Interviewer: The target is Mini-ribonuclease 3 from Bacillota: MRTYSPITLAFVGDAVYELLVRQYIAQHMNAPANKLHLKAVERVCCTFQSQAFARIEPVLTQEEADVFRRGRNSSTQRVPKHAKPVEYRRATGVEALFGYLYLKGDNQRIEELFARMMEDEGKTDSDSAQEKDNAQSHE

The starting nanobody, numbered sequentially along its chain, is: QLQLVESGGGLVQAGGSMRLSCAASRNIFYLLVGWHRQAPGKQRELVAKIYIDLITYADSVKGRFTISRDNTKNTVYLQMNSLKVEDTAVYYCAALRVLTGQLYWGQGTQVTVSS

A model of the two together, with the target as the first chain:
């Protein structure tokens, strides 16, 4: 397998992750293209990816965790003005992980990790209002 | 390698209820899982699908059929209520890998709704 830089892995992984998010949204939403785009942006933003990473961190192999850390530590320092640097770096790590898995051909693992990231932790009773607001976009 | 086995089909009176089960040989939480049906002489059609927390139904079964799953048993269910004669078909469980398009089918279970 060819060795890729963490930046290259994140470059590829950004597209892989966004494709999965768009497929996820498209499965249950008939909406104008601009609304679909807004829903996709919600799930590809640094804040969401950083928070969703907590759902997969416990199940990463050591190899996967190493790839994440390389991506997180490799950021270009171009952090968007409204983004928190920590969240941006973690999102880059997630993208590097997805890029790595894609380039090694481990599509099953990509799908497993993505499903865990999208799993609605807000299904708790304490988050019922948010779940009502998001139910149609998830279904 | 993934195996899907449907069960629960049979003969039922119109207006009755029936629950189908699709047992998977491994965890299928990350797959798009669906129930399809094929009546004699017709093309196979989607009945219901579930992907992560998202559920979709065909218009012809909305309000009557419910798809659900139990990840601890690697099983997806189709609860069918208010059954009609036109629901008569062989029902198939299918699982799809969304990234590759790889599709796995079960062997099917016959559902016959009598008037």
């Amino acid at each position: 397998m060819r060795t890729y830089s963490p930046i290259t892995l994140a470059f590829v992984g950004d597209a892989v992750y966004e494709l999965l998010v768009r497929q996820y949204i498209a499965q249950h939403m008939n909406a104008p293209a601009n609304k679909l785009h807004l829903k996709a942006v919600e799930r590809v933003c640094c804040t969401f990816q950083s928070q969703a990473f907590a759902r997969i961190e416990p199940v990463l192999t050591q190899e996967e965790a190493d790839v994440f850390r390389r991506g997180r530590n490799s950021s270009t320092q171009r952090v968007p003005k409204h983004a928190k640097p920590v969240e941006y770096r973690r999102a880059t790590g997630v993208e590097a992980l997805f890029g790595y898995l894609y380039l090694k051909g481990d599509n099953q693992r990509i799908e497993e990790l993505f499903a865990r990231m999208m799993e609605d932790e807000g299904k708790t009773d304490s988050d019922s209002a948010q779940e009502k607001d998001n139910a149609q976009s998830h279904e | 390698q993934l195996q899907l086995v449907e069960s629960g089909g049979g003969l039922v009176q119109a207006g009755g209820s029936m629950r189908l089960s699709c047992a998977a040989s491994r965890n299928i939480f990350y797959l798009l899982v669906g129930w399809h049906r094929q009546a004699p002489g017709k093309q196979r059609e989607l009945v219901a699908k579930i992907y992560i927390d998202l559920i979709t139904y065909a218009d012809s079964v909305k309000g009557r059929f419910t798809i659900s799953r139990d990840n601890t048993k690697n099983t997806v269910y189709l609860q069918m209520n208010s059954l009609k004669v036109e629901d008569t078909a062989v029902y198939y469980c299918a699982a799809l890998r969304v990234l590759t398009g790889q599709l796995y089918w079960g062997q099917g279970t016959q559902v016959t709704v009598s008037s």

Designer: Every structure and effect here comes from a computational prediction of the interface, not from measurement.

Interviewer: What do Y51F in the binder's CDR2 and R97Y in its CDR3 do?

Designer: Together they are predicted to be deleterious. They remove a hydroxyl and a positive charge, but neither the start nor this mutant is placed reliably on the target, so contacts cannot explain why. The start remains the baseline.

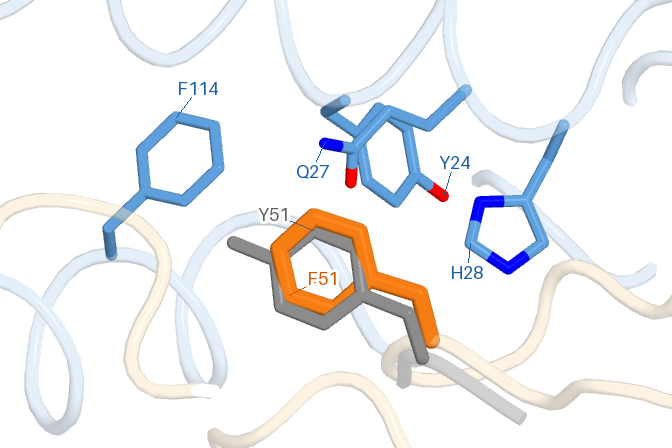
Y51F is shown with target Tyr24, Gln27 and His28, with the old side chain gray, the new one orange and target residues blue. Only one of the repeated predictions is pictured each time, with dashes for its possible hydrogen bonds; a bond that most other predictions lack is treated as absent in the text.

Interviewer: What about R26N in CDR1 with L54K in CDR2?

Designer: Predicted binding is improved, and this becomes the baseline. A credible pose appears, with Lys54 against the target's Tyr24 and His28, though near the like charge of target Arg43. Asn26 makes no consistent contact, and the two contributions cannot be separated.

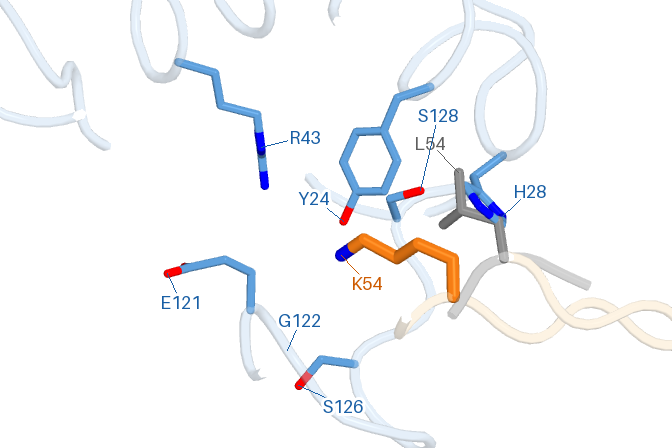
L54K is shown with target Tyr24, His28 and Arg43.

Interviewer: And K54L, restoring leucine, together with R97S?

Designer: That mutant is predicted to bind better, so both substitutions carry forward. Leu54 lies against target Tyr24, Gln27 and His28, with no charge to repel Arg43. Ser97 hydrogen-bonds to target Glu111, where arginine forms a salt bridge. The binder repositions, bringing its Thr100 onto target Asn107 and breaking its Lys49 bond to the target's Gln27 backbone. Relieved repulsion or a better CDR3 fit could be responsible.

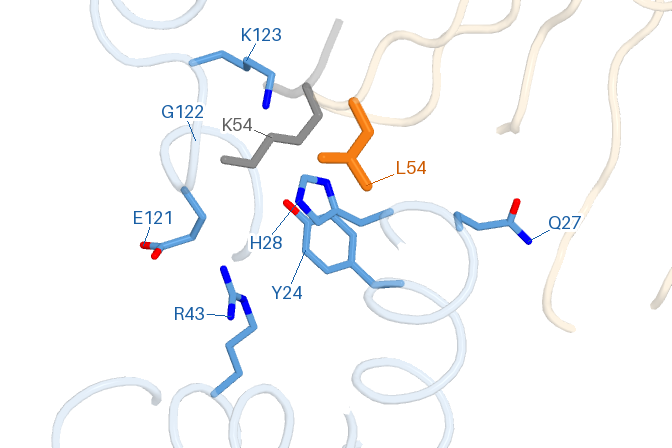
K54L is shown with target Tyr24, Gln27, His28 and Arg43.

Interviewer: How do S97A and V98L, both in CDR3, fare?

Designer: They are predicted to be neutral, and the baseline stays. Ala97 lacks serine's hydroxyl and only grazes target Glu111. Leu98 rests against target Gln23 and Gln27, replacing Val98's backbone hydrogen bonds to Gln23 and Glu111. The added packing may offset the lost bonds.

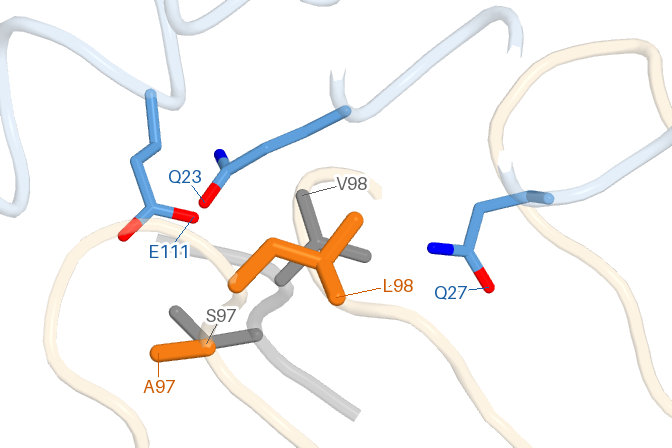
V98L and S97A are shown with target Gln23, Gln27 and Glu111.

Interviewer: What happens with I52L in CDR2 and L99K in CDR3?

Designer: There is a large predicted loss, with no dependable pose. In the baseline, Ile52 nestles among target Tyr24, Phe114, Ala115, Met118 and Glu119, while Leu99 meets target Leu20, Asn107, Ile110 and Glu111. Lysine's charge probably suits that partly nonpolar patch poorly, although altered branching at 52 may also matter.

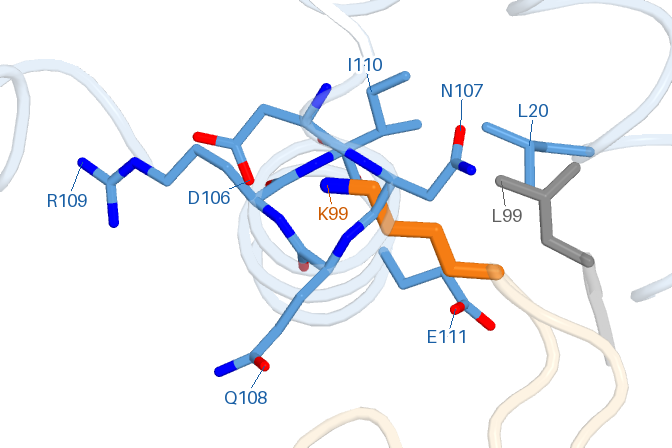
L99K is laid onto the earlier design's pose, with target Leu20, Asn107, Ile110 and Glu111.

Interviewer: And L54T with T100H in CDR3?

Designer: Predicted binding is reduced, so neither is kept. Thr54 still touches target Tyr24 and His28 but loses Gln27, and His100 meets target Asn107 as threonine does. Binder Lys49 regains its bond to the Gln27 backbone, apparently without compensating. Less packing at 54 is one possible cause.

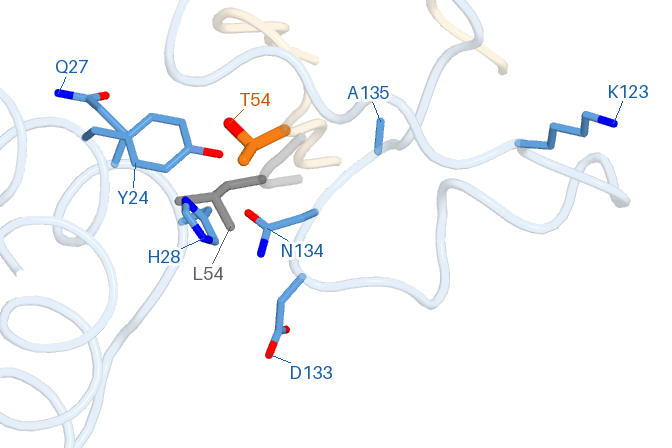
L54T is shown with target Tyr24, Gln27 and His28.

Interviewer: What if L54T is paired with L99G?

Designer: This mutant is predicted to bind far worse, and it cannot be placed with confidence. Glycine removes the side chain that covers target Leu20 and Ile110, and makes the loop more flexible. Because L54T also appears in the previous, milder loss, suspicion falls on L99G, though it is not isolated.

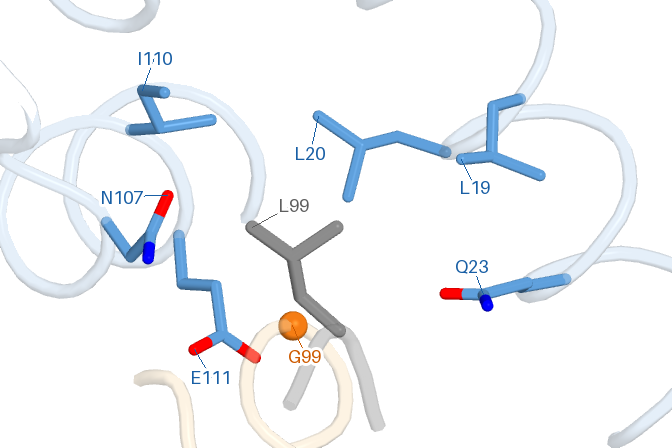
L99G is laid onto the earlier design's pose, with target Leu20, Ile110 and Glu111.

Interviewer: How about L54H with G101Q in CDR3?

Designer: The pair is predicted to be beneficial and joins the baseline. In an adjusted pose, His54 gives up leucine's contact with target Gln27, but both packs against and hydrogen-bonds to target Tyr24 and His28. A ring with polar nitrogens plausibly suits those polar aromatic partners. Gln101 just brushes target Gln23, where glycine has no stable contact, so the contacts point toward His54 without proving it responsible.

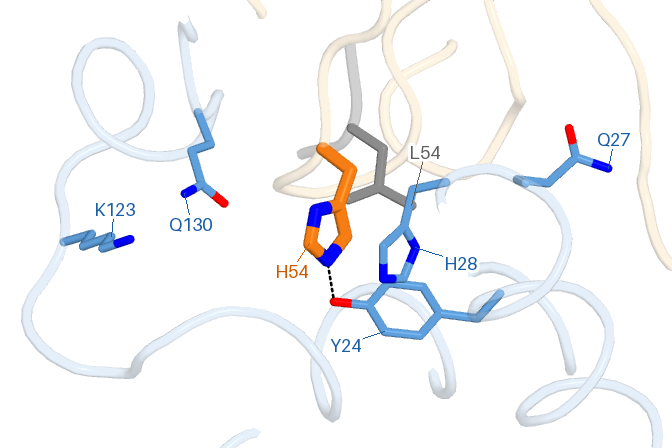
L54H is shown with target Tyr24, Gln27 and His28.

Interviewer: What comes of L32W in CDR1 with V98S?

Designer: Predicted binding is sharply reduced. Leu32 touches target Gln27, whereas Trp32 also hydrogen-bonds to it and reaches His28. Ser98 keeps the backbone bond to target Gln23 but loses valine's packing there and the bond to Glu111. Although binder Asp53 gains a bond to the target's Asp120 backbone, other CDR2 contacts suffer: Lys49 loses a bond to target Gln27, Tyr51 leaves that glutamine, and Ile52 leaves target Tyr24. The bulky indole may push the binder out of register.

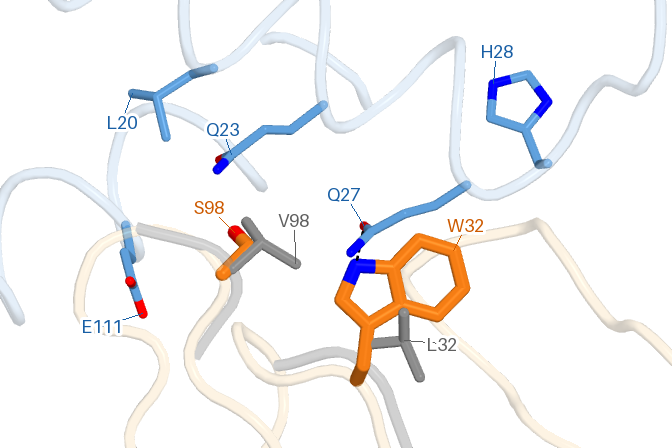
V98S and L32W are shown with target Gln23, Gln27, His28 and Glu111.

Interviewer: And K49S in CDR2 with L99M?

Designer: They are predicted to be strongly harmful. The baseline's Lys49 hydrogen-bonds to the backbone and side chain of target Gln27, while the short serine makes no lasting contact. Met99 retains most of leucine's partners but trades target Leu20 for Tyr102. Either lost reach or altered shape could account for the result.

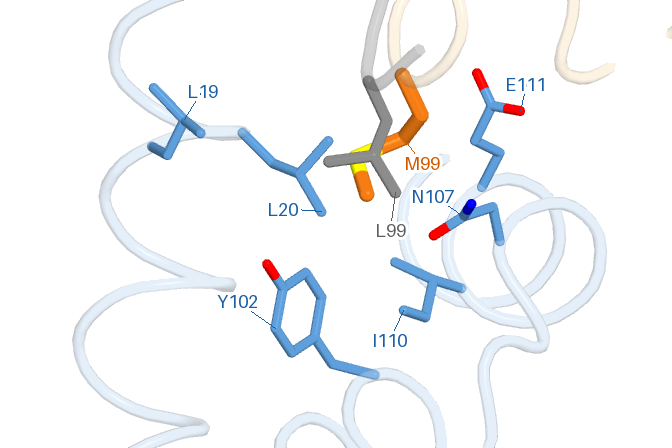
L99M is shown with target Leu20, Tyr102, Ile110 and Glu111.

Interviewer: What do Y30L in CDR1 and I55L in CDR2 do?

Designer: They bring a large predicted loss and leave the pose uncertain. The baseline's Tyr30 lies across target Gln108, Glu111 and Glu112, and its Ile55 touches target Ala129. Leucine may be a poor replacement for a broad ring along that helix, though the change at 55 could contribute.

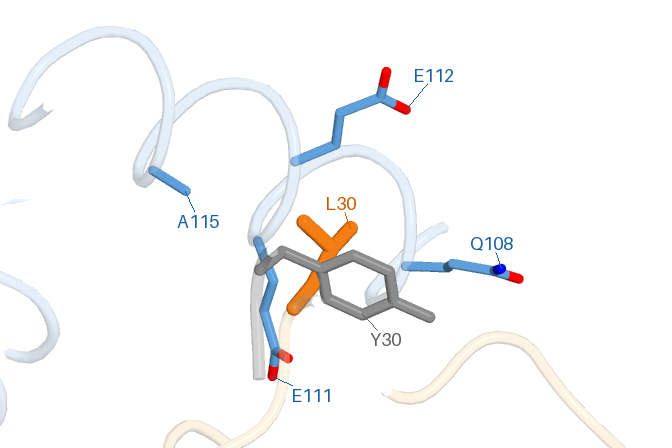
Y30L is shown with target Gln108, Glu111 and Glu112.

Interviewer: How does L32T with Q101N compare?

Designer: It is predicted to bind much worse than the baseline. Thr32 stays against target Gln27 and adds a hydrogen bond, but binder Lys49 loses one to that residue. The shorter Asn101 loses the light touch on target Gln23. As with tryptophan, a new bond from position 32 may come at Lys49's expense.

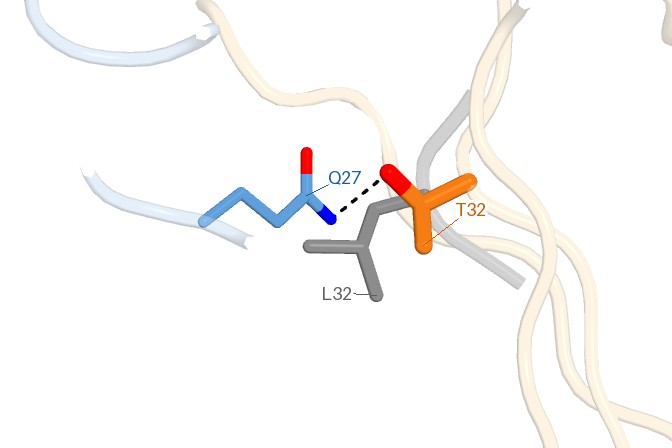
L32T is shown with target Gln27.

Interviewer: What about S97Y and L99I?

Designer: That combination is predicted to be highly deleterious. Tyr97 exchanges serine's bond to target Glu111 for packing against Gln108. Ile99 keeps the backbone bond to Glu111 but no longer reaches target Ile110. As the binder moves, its Tyr30 gains a bond to Gln108 and its Phe29 leaves target Glu112. Bulk at 97 and branching nearer the backbone at 99 may each disturb the fit.

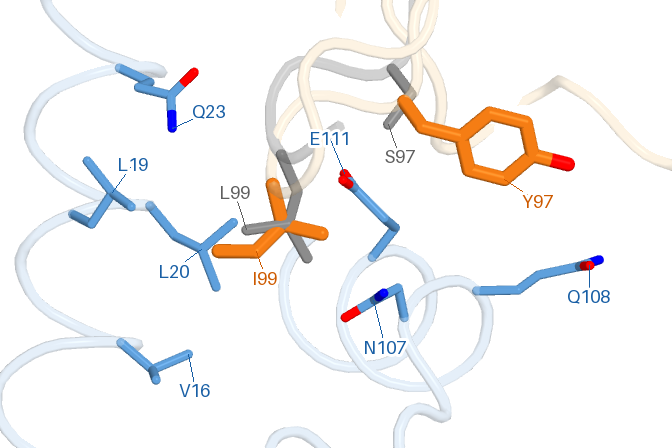
L99I and S97Y are shown with target Leu20, Gln108 and Glu111.

Interviewer: And I50V with I55Y, both in CDR2?

Designer: Predicted binding is essentially unchanged, and the baseline stays. Neither residue at 50 engages the target consistently. Tyr55 skims target Lys123, Ser128 and Ala129 in place of isoleucine's packing against Ala129, suggesting some latitude there.

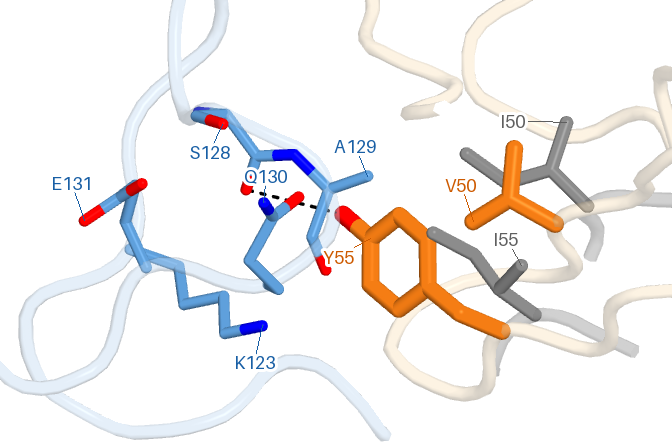
I55Y and I50V are shown with target Lys123, Ser128 and Ala129.

Interviewer: What happens when L32T is combined with H54S?

Designer: The mutant is predicted to bind worse. Thr32 hydrogen-bonds to target Gln27 instead of packing against it. Ser54 touches target His28 but loses histidine's hydrogen bonds and its contact with target Tyr24. Serine is probably too small to span both rings, though either substitution could contribute.

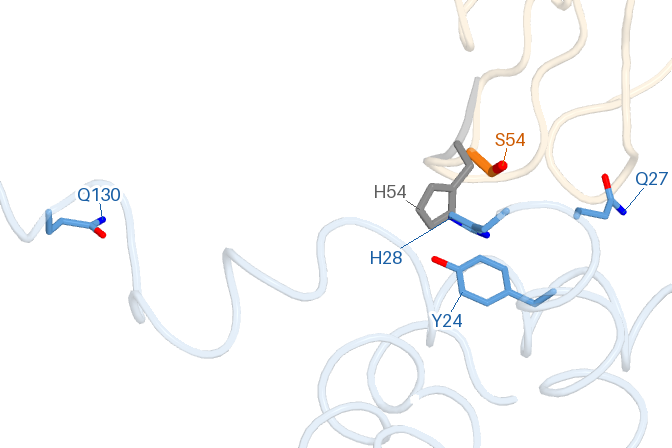
H54S is shown with target Tyr24, Gln27 and His28.

Interviewer: Which design ranks best overall?

Designer: The one carrying R26N, L54H, R97S and G101Q. It is predicted to bind far better than the start, with moderate confidence in its interface: QLQLVESGGGLVQAGGSMRLSCAASNNIFYLLVGWHRQAPGKQRELVAKIYIDHITYADSVKGRFTISRDNTKNTVYLQMNSLKVEDTAVYYCAALSVLTQQLYWGQGTQVTVSS

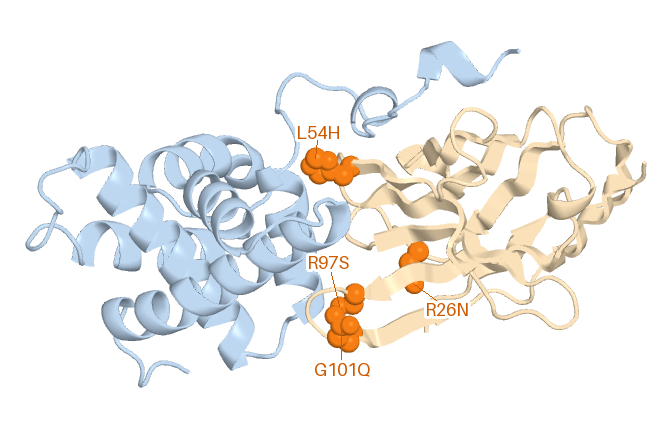
The whole final complex is shown with the target pale blue, the binder pale orange and side chains that differ from the start as orange spheres.

Interviewer: What does this target want from a binder?

Designer: The predictions favor covering two helical stretches, although paired substitutions make each preference an inference. Around target Tyr24, Gln27 and His28, they favor a hydrogen-bonding ring at binder position 54, a long donor such as Lys49, and nonpolar Leu32, supported by Tyr51 and Asp53.

Along the target helix from Asn107 to Met118, they favor the binder's aromatic Phe29 and Tyr30, hydrophobic Ile52, and a small residue at 97 beside target Glu111. Binder Leu99 appears central, spanning target Leu20 and Ile110 while its backbone bonds to Glu111, and every mutant replacing it is predicted to bind far worse.

The predictions argue against charging, shrinking or reshaping that leucine, putting small polar residues at 54, or adding hydrogen bonds from 32 that cost existing contacts.